Engineer: The target is the bacterial mRNA interferase YafQ: MLRPVYTNQFKKDFKKAIRRGMKEEKLVNVISMLCRGETLPEANRDHKLVNSRNYRNVRECHIEPDWLLIYQIRESELVLELFRTGTHSELF

The starting antibody Fv, with heavy (HC) and light (LC) chains each numbered sequentially, is: VH: QVQLVQSGAEVKKPGASVKVSCKASGYIFTNYYINWVRQAPGQGLEWMGDIEAYTGNTQYDKKFQGRVTMTRDTSISTAYMELSRLRSDDTAVYYCARGWYLTGKLLGMDVWGQGTTVTVSS VL: DIQMTQSPSFLSASVGDRVTITCRASQGIEINLAWYQQKPEKAPKRLIYAADILSSGVPSRFSGSGSGTEFTLTISSLQPEDFATYYCQQSFDTSLTFGQGTKLEIK

Modelled complex:
């Protein structure tokens, strides 16, 4: 099982999303699947981010249509690194 | 609807053991931790430990190390806490509470069971 | 262990009063603090988490603030149903700890 790690920026992003009215359980369900190494459902539209200057070797998924999670799996370290969460306009 | 329903009240003699159950419903049990918290009559809340429902990994407060065992059965979404070598000062209400530590332990304990009264008397 | 000290331990107030309860951590805990309300013979109910986020369904008269070592819970205008015991709880450490509680009674 992967060990999740968070940055101070992710914590700020998380609080902002929750204050906007997003339900934290939805984020935890996605993070929990990722920690277990499970393939996310199609609805989460999980994919690699390519040609991104801000995010190298990372993935994006949708907690909701306009609620994104930017993350990286570091397989050799068994770590799930959580970079950002929020709306498209906030993150891009 | 998210719920934690605990087993009924228990009366035990000193030296015995007690095992309290906590059945979860309305959410994905394996995505969360279950905490156990007790409260002696007229006293505050005391954290005993937790169990990660997916892995079964536990952490116990130092005060209970060696006397407490926390387990779960994922097939019936149920957590258990067993406390051995009971003393009269173990008389308390025992709560299970859902926890969420994956996001830097920010969420506390959002859903609580109704509590189980354990009375230890001779 | 991180010790959590609440102040005051006991508070008498009237309906309509503004009340502030303080929680102090023995070391920095960032924003890893929750507040709970407990009525007699009932389970605790989470009011606030992450120091200042109001739980769903909790009235807006409740608010939290603070970071690091000093935290406050404020009730802007007390209602009859607010008379209860309040606990803070840190989740910074792997071993969780509660404050000793603040009993809020009607004057």
């Amino acid at each position: 099982m992967l060990r999740p790690v968070y940055t101070n920026q992710f914590k700020k992003d998380f609080k902002k999303a929750i204050r906007r009215g997003m339900k934290e359980e939805k984020l935890v369900n996605v993070i929990s699947m990722l920690c277990r190494g499970e393939t996310l459902p199609e609805a989460n539209r999980d994919h690699k981010l390519v040609n991104s200057r801000n995010y190298r070797n990372v993935r994006e998924c949708h907690i909701e249509p306009d609620w994104l999670l930017i993350y990286q799996i570091r397989e050799s370290e068994l770590v799930l690194e959580l970079f950002r969460t929020g709306t498209h306009s906030e993150l891009f | 609807q998210v719920q934690l329903v605990q087993s009924g009240a228990e009366v035990k003699k000193p030296g015995a053991s007690v095992k309290v159950s906590c059945k979860a419903s309305g959410y994905i049990f394996t995505n969360y931790y279950i905490n156990w918290v007790r409260q002696a009559p007229g006293q505050g809340l005391e954290w005993m430990g937790d169990i990660e429902a997916y892995t079964g990994n536990t952490q116990y407060d130092k005060k209970f190390q060696g006397r407490v065992t926390m387990t779960r059965d994922t097939s019936i979404s149920t957590a258990y806490m067993e406390l051995s070598r009971l003393r009269s000062d173990d008389t308390a209400v025992y709560y299970c509470a859902r926890g969420w530590y994956l996001t830097g332990k920010l969420l506390g304990m959002d859903v609580w069971g109704q509590g189980t009264t354990v009375t230890v008397s001779s | 262990d991180i010790q959590m000290t609440q102040s005051p331990s006991f508070l008498s107030a009237s309906v309509g009063d503004r009340v502030t309860i303080t929680c102090r951590a023995s070391q920095g805990i960032e924003i890893n603090l929750a507040w709970y309300q407990q009525k007699p013979e009932k389970a605790p109910k989470r009011l606030i988490y992450a120091a200042d986020i109001l739980s769903s369904g909790v009235p807006s008269r409740f608010s939290g603030s603070g970071s690091g070592t000093e935290f406050t819970l404020t009730i802007s205008s007390l209602q009859p149903e607010d008379f209860a015991t309040y606990y803070c709880q840190q989740s910074f450490d792997t071993s969780l700890t509660f404050g000793q509680g603040t009993k809020l009674e009607i004057k």

Analyst: All structures and outcomes here are computed by a model, so they are plausible predictions that no measurement has verified.

Engineer: Describe how the HC Y54R candidate binds compared with the starting design.

Analyst: It is predicted to bind more weakly. HC Tyr54, in CDR-H2, rests against the target's Met1 and Arg36. Arginine loses Met1 and brings a positive charge close to Arg36, so repulsion and lost packing probably both contribute. The starting sequence remains the working design.

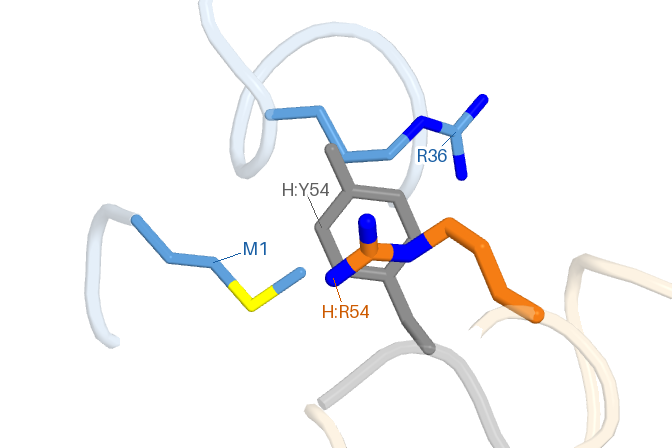
HC Y54R, with the old side chain in gray, the new one in orange, and target Met1 and Arg36 in blue. In every panel, a dashed line is a polar contact in that particular model; only those that persist from model to model count as bonds in the text.

Engineer: Is binding lower or higher after HC T103Y?

Analyst: Neither; the prediction is essentially the same. HC Thr103, in CDR-H3, only grazes target Tyr6, Phe14, Val28 and Ile31. The larger tyrosine settles against target Tyr6 and Lys11, while HC Leu107 loses contact with target Glu24. The gain and loss may cancel, and threonine stays.

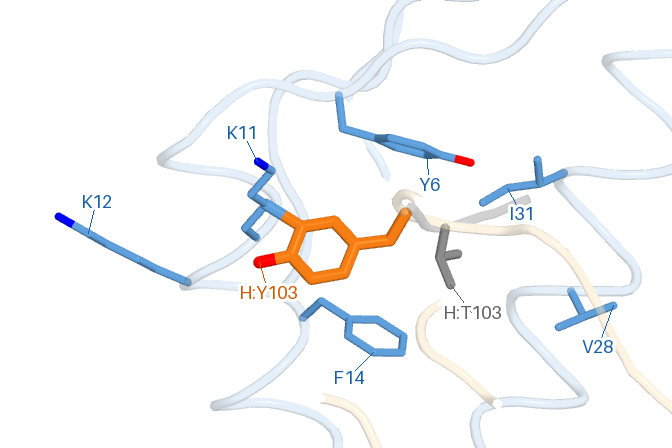
HC T103Y with target Tyr6, Lys11, Phe14, Val28 and Ile31.

Engineer: How's binding affected by HC L107G?

Analyst: It isn't, really, in the model. HC Leu107, in CDR-H3, lies against target Phe14 and Glu24, and glycine holds neither. New contacts elsewhere may compensate: HC Asn31 gains a backbone hydrogen bond with target Ser32, and HC Thr55 and Tyr101 meet target Met1. The substitution is not kept.

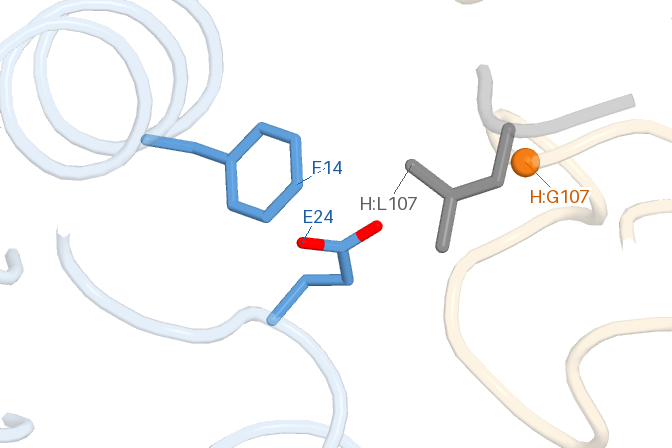
HC L107G with target Phe14 and Glu24.

Engineer: Classify binding after HC L102V as increased, decreased or unchanged.

Analyst: Unchanged, by prediction. HC Leu102, also in CDR-H3, makes nonpolar contact with target Pro4 and Ile31. The shorter valine keeps only Pro4, and HC Leu107 comes away from target Glu24. These contacts seem to matter little here, and leucine remains.

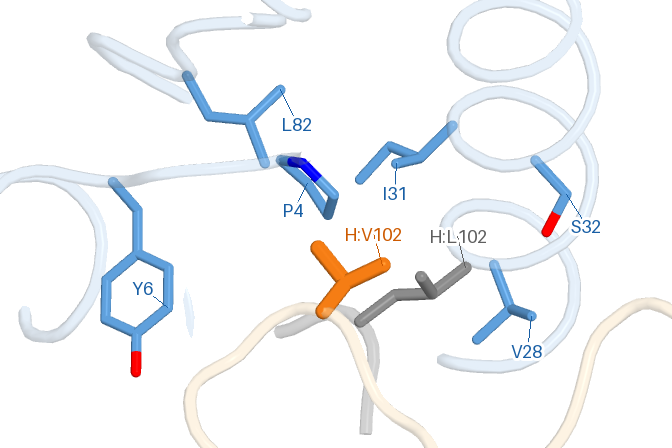
HC L102V with target Pro4, Ile31 and their neighbors.

Engineer: How does the HC L102N candidate compare with the working design?

Analyst: It is expected to bind about as well. Asparagine likewise keeps target Pro4 and loses Ile31. HC Asn31 adds a backbone hydrogen bond with target Ser32, and LC Ile31 reaches target Lys11. With both valine and a polar amide tolerated, the position apparently doesn't require a large hydrophobic side chain. The working design stands.

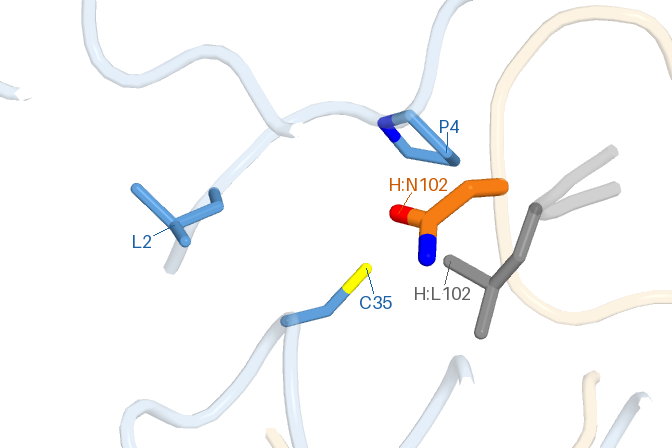
HC L102N, with the old binder laid onto the new pose, beside target Leu2, Pro4 and Cys35.

Engineer: Is binding lower or higher after HC W100R?

Analyst: Neither, as computed. HC Trp100, in CDR-H3, leans on target Val28, and arginine preserves that contact, plausibly through the nonpolar stretch of its side chain. HC Leu102 loses target Ile31 and HC Leu107 loses target Glu24, at no evident cost. Tryptophan is retained.

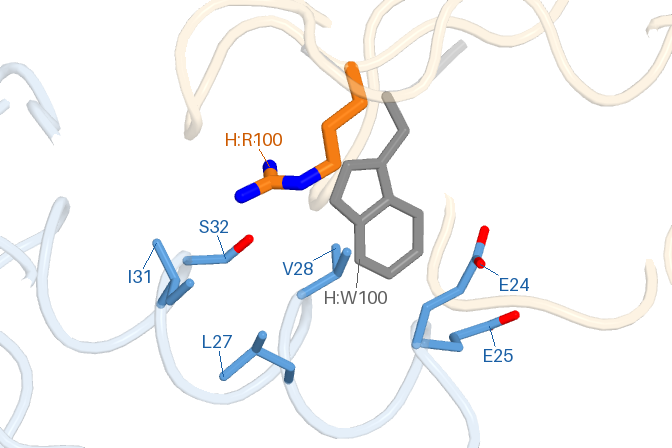
HC W100R with target Glu24, Glu25, Val28 and Ile31.

Engineer: How's binding affected by HC W100Y?

Analyst: Hardly at all, the model suggests. The smaller aromatic ring still meets target Val28, though HC Leu102 again loses target Ile31. Three different side chains all reach Val28, so covering it may matter more than which residue does so. This candidate is set aside.

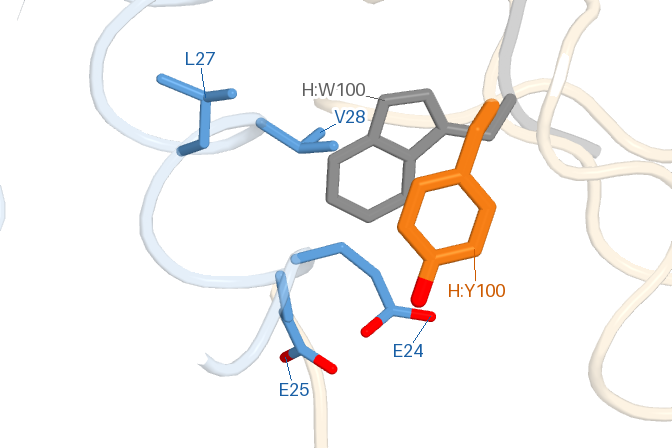
HC W100Y with target Glu24, Glu25, Leu27 and Val28.

Engineer: Is binding increased, decreased or unchanged with HC E52R?

Analyst: Unchanged, in the prediction. HC Glu52, in CDR-H2, only brushes target Met1, and arginine finds no lasting contact. The charge reversal is probably tolerated because the position lies at the margin of the interface. Glutamate stays.

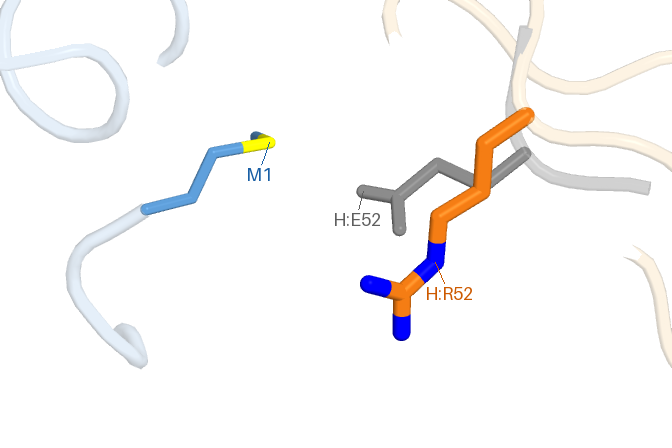
HC E52R with target Met1.

Engineer: Describe how the HC T30E candidate binds relative to the working design.

Analyst: Its predicted binding is much the same. HC Thr30, in CDR-H1, has only glancing contact with target Arg36. Glutamate offers the complementary charge, yet its contact is just as slight and no salt bridge forms. HC Asn31 gains a backbone hydrogen bond with target Ser32, without apparent benefit, and the substitution is dropped.

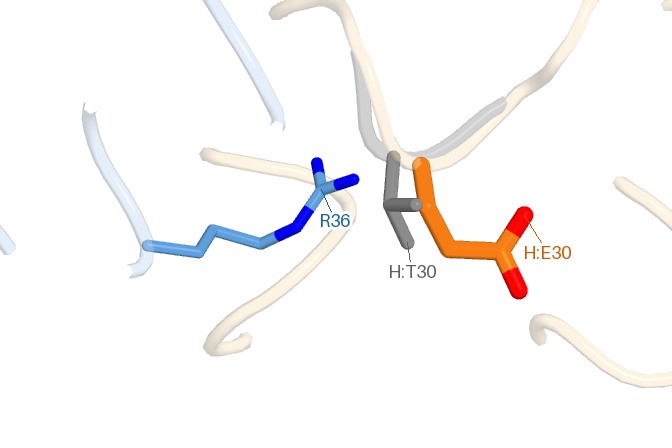
HC T30E with target Arg36.

Engineer: Is binding lower or higher after HC T30I?

Analyst: Higher, according to the model. Isoleucine fits against target Arg36, which threonine and glutamate only skim. Arginine has a hydrocarbon stem and a flat head that can both support packing, and this added contact is the likely source of the gain. HC T30I enters the working design.

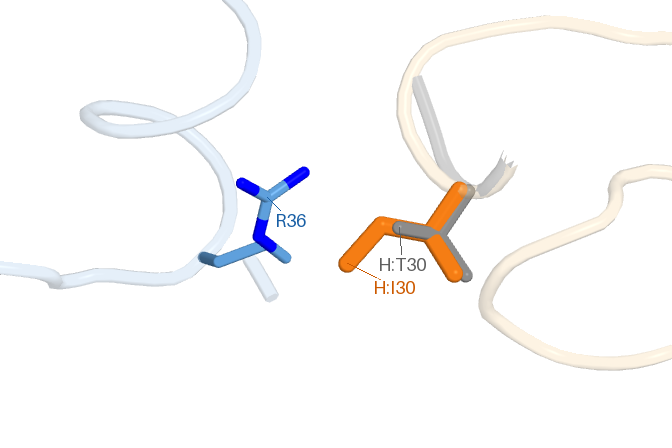
HC T30I with target Arg36.

Engineer: How's binding affected by HC T103D?

Analyst: It is predicted to stay about level. In the current working design, HC Thr103 rests on target Tyr6. Aspartate gives that up to lie against target Lys11 and form a salt bridge with it. This looks like an even trade, so the working design is unaltered.

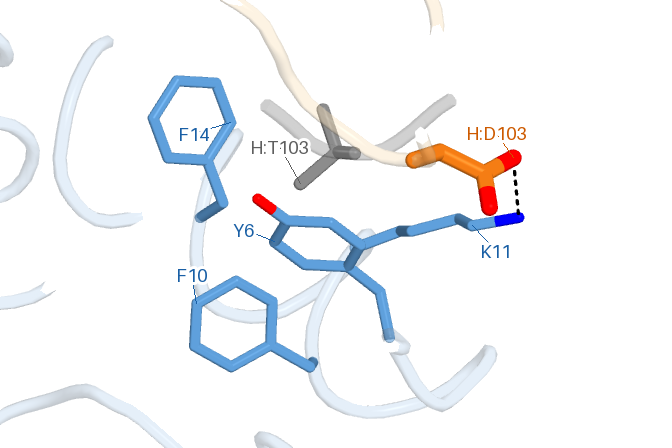
HC T103D with target Tyr6, Phe10, Lys11 and Phe14.

Engineer: Classify the effect of HC R98E on binding.

Analyst: Decreased, by prediction. HC Arg98, at the base of CDR-H3, forms a salt bridge with target Glu25. Glutamate has the same charge as that partner and makes no stable contact. HC Tyr32 also loses Glu25, and LC Ala50 loses a backbone hydrogen bond with target Lys15. HC Thr103 gains a hydrogen bond to the target's Pro4 backbone, and LC Tyr49 and Ile53 reach target Phe14, but that apparently cannot compensate. Arginine stays.

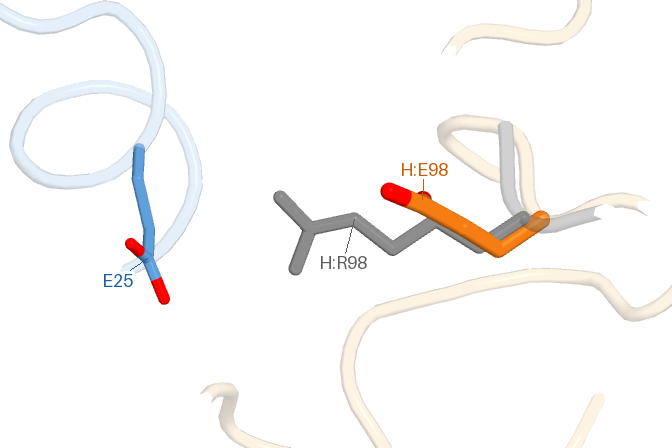
HC R98E with target Glu25.

Engineer: How does the HC N31T candidate bind compared with the working design?

Analyst: More weakly, the model predicts. HC Asn31, in CDR-H1, hydrogen bonds to target Asn29 and Arg36 while touching Ser32. Threonine sits against target Val28 and Ser32 but makes neither bond. Losing the amide's bonds probably outweighs the new packing, including a contact between LC Ile53 and target Ile18. Asparagine is kept.

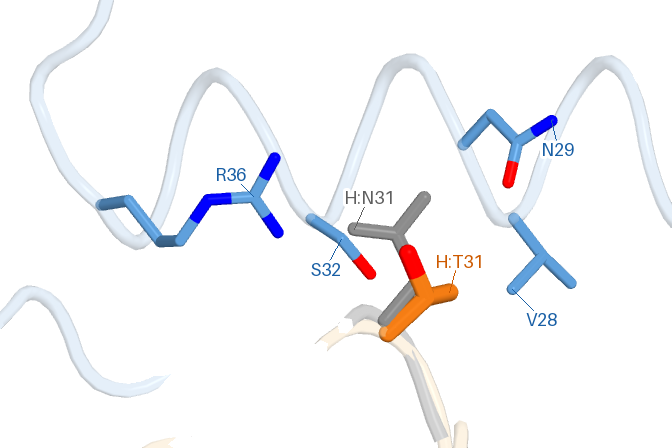
HC N31T with target Val28, Asn29, Ser32 and Arg36.

Engineer: Is binding lower or higher after HC T103I?

Analyst: Neither; computed binding is about the same. Isoleucine exchanges threonine's contact with target Tyr6 for Phe10 and Phe14, natural partners for a hydrophobic side chain. LC Ile31 also meets target Lys15, and LC Ile53 meets target Ile18. The contacts don't explain why this brings no benefit, and the substitution is not carried forward.

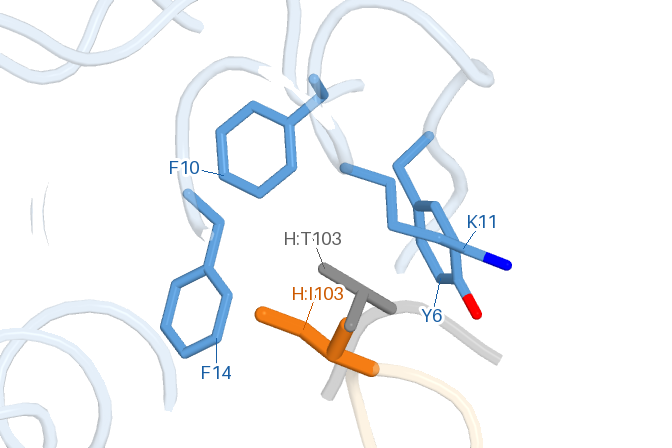
HC T103I with target Tyr6, Phe10, Lys11 and Phe14.

Engineer: How's binding affected by LC I31D?

Analyst: Positively, in the prediction. LC Ile31, in CDR-L1, scarcely reaches target Lys15 in the working design. Aspartate forms salt bridges with both Lys11 and Lys15, which lie one turn apart on a target helix, and LC Ile53 gains contact with target Arg19. A negative charge seems to suit this basic patch better than a hydrocarbon does. LC I31D joins HC T30I in the working design.

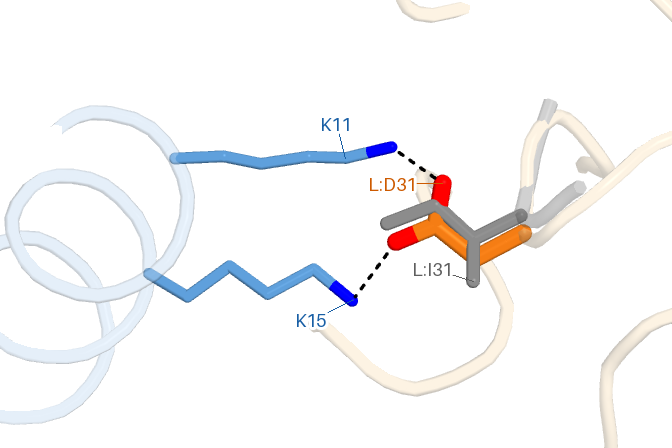
LC I31D with target Lys11 and Lys15.

Engineer: On that background, is binding increased, decreased or unchanged by HC T103D?

Analyst: Increased, as modelled. HC Asp103 keeps threonine's contact with target Tyr6 and adds packing and a salt bridge with target Lys11. LC Asp31 gives up its own bridge to Lys11 but holds target Lys15, and LC Ile53 leaves target Arg19.

Without LC I31D, the same substitution loses Tyr6 and makes no predicted difference. Here it may help because Tyr6 is retained and each lysine has its own acidic partner. HC T103D is carried forward.

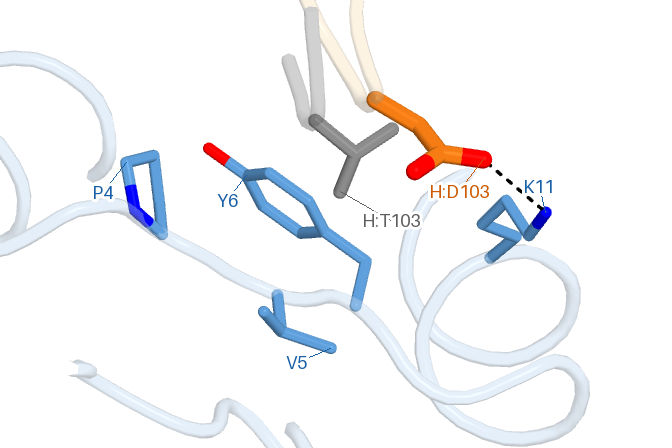
HC T103D with target Pro4, Val5, Tyr6 and Lys11.

Engineer: Describe how the HC N31Q candidate binds compared with the working design.

Analyst: It is predicted to bind far more weakly. Glutamine keeps the hydrogen bond to target Asn29 and lies against Asn29 and Ser32, but loses asparagine's bond to target Arg36. Its extra methylene may put the amide out of position. Threonine loses that bond too, which suggests it matters, though the contacts don't fully explain so large a drop. HC Asn31 stays.

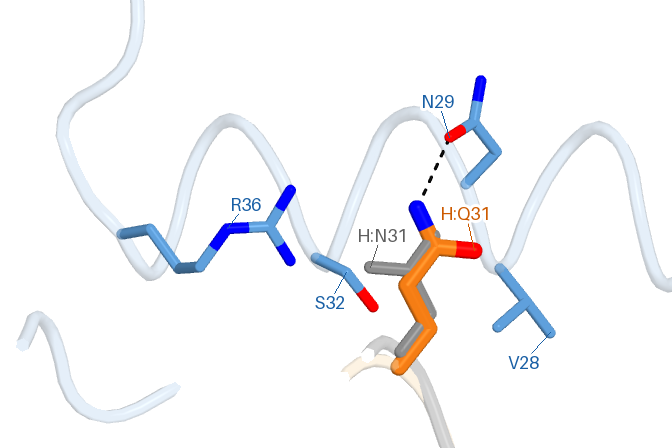
HC N31Q with target Val28, Asn29, Ser32 and Arg36.

Engineer: Which candidate ranks best overall?

Analyst: The one combining HC T30I, HC T103D and LC I31D. It is predicted to bind far better than the starting design, and its interface is modelled with confidence.

Its sequence is: VH: QVQLVQSGAEVKKPGASVKVSCKASGYIFINYYINWVRQAPGQGLEWMGDIEAYTGNTQYDKKFQGRVTMTRDTSISTAYMELSRLRSDDTAVYYCARGWYLDGKLLGMDVWGQGTTVTVSS VL: DIQMTQSPSFLSASVGDRVTITCRASQGIEDNLAWYQQKPEKAPKRLIYAADILSSGVPSRFSGSGSGTEFTLTISSLQPEDFATYYCQQSFDTSLTFGQGTKLEIK

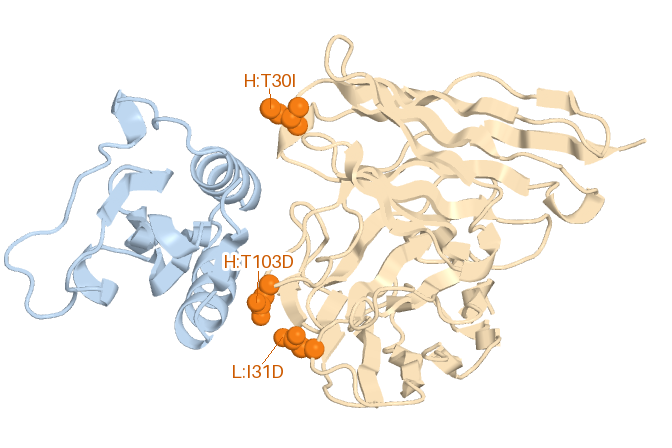
The whole final complex, with the target in pale blue, the binder in pale orange, and the side chains from HC T30I, HC T103D and LC I31D as orange spheres.

Engineer: What does this target want from a binder?

Analyst: The predictions favor matching charge patch by patch. The target's basic helix takes acidic side chains: HC Asp103 for Lys11, LC Asp31 for Lys15, and LC Asp52 for Lys15 and Arg19. The benefit of HC Asp103 appears only with LC Asp31 present. The target's acidic pair takes arginines, HC Arg98 for Glu25 and LC Arg46 for Glu24, although no candidate varies LC Arg46 or Asp52.

Around target Arg36, they favor packing and well-placed hydrogen bonds: isoleucine at HC 30, asparagine at HC 31 and tyrosine at HC 54. HC Trp100, Leu102 and Leu107 together cover target Tyr6, Phe14, Val28 and Ile31, but each tolerates the substitutions tried on the starting design.

The predictions argue against a positive charge at HC 54, a negative charge at HC 98, and replacements for HC Asn31 that give up its hydrogen bond to target Arg36, even one as similar as glutamine.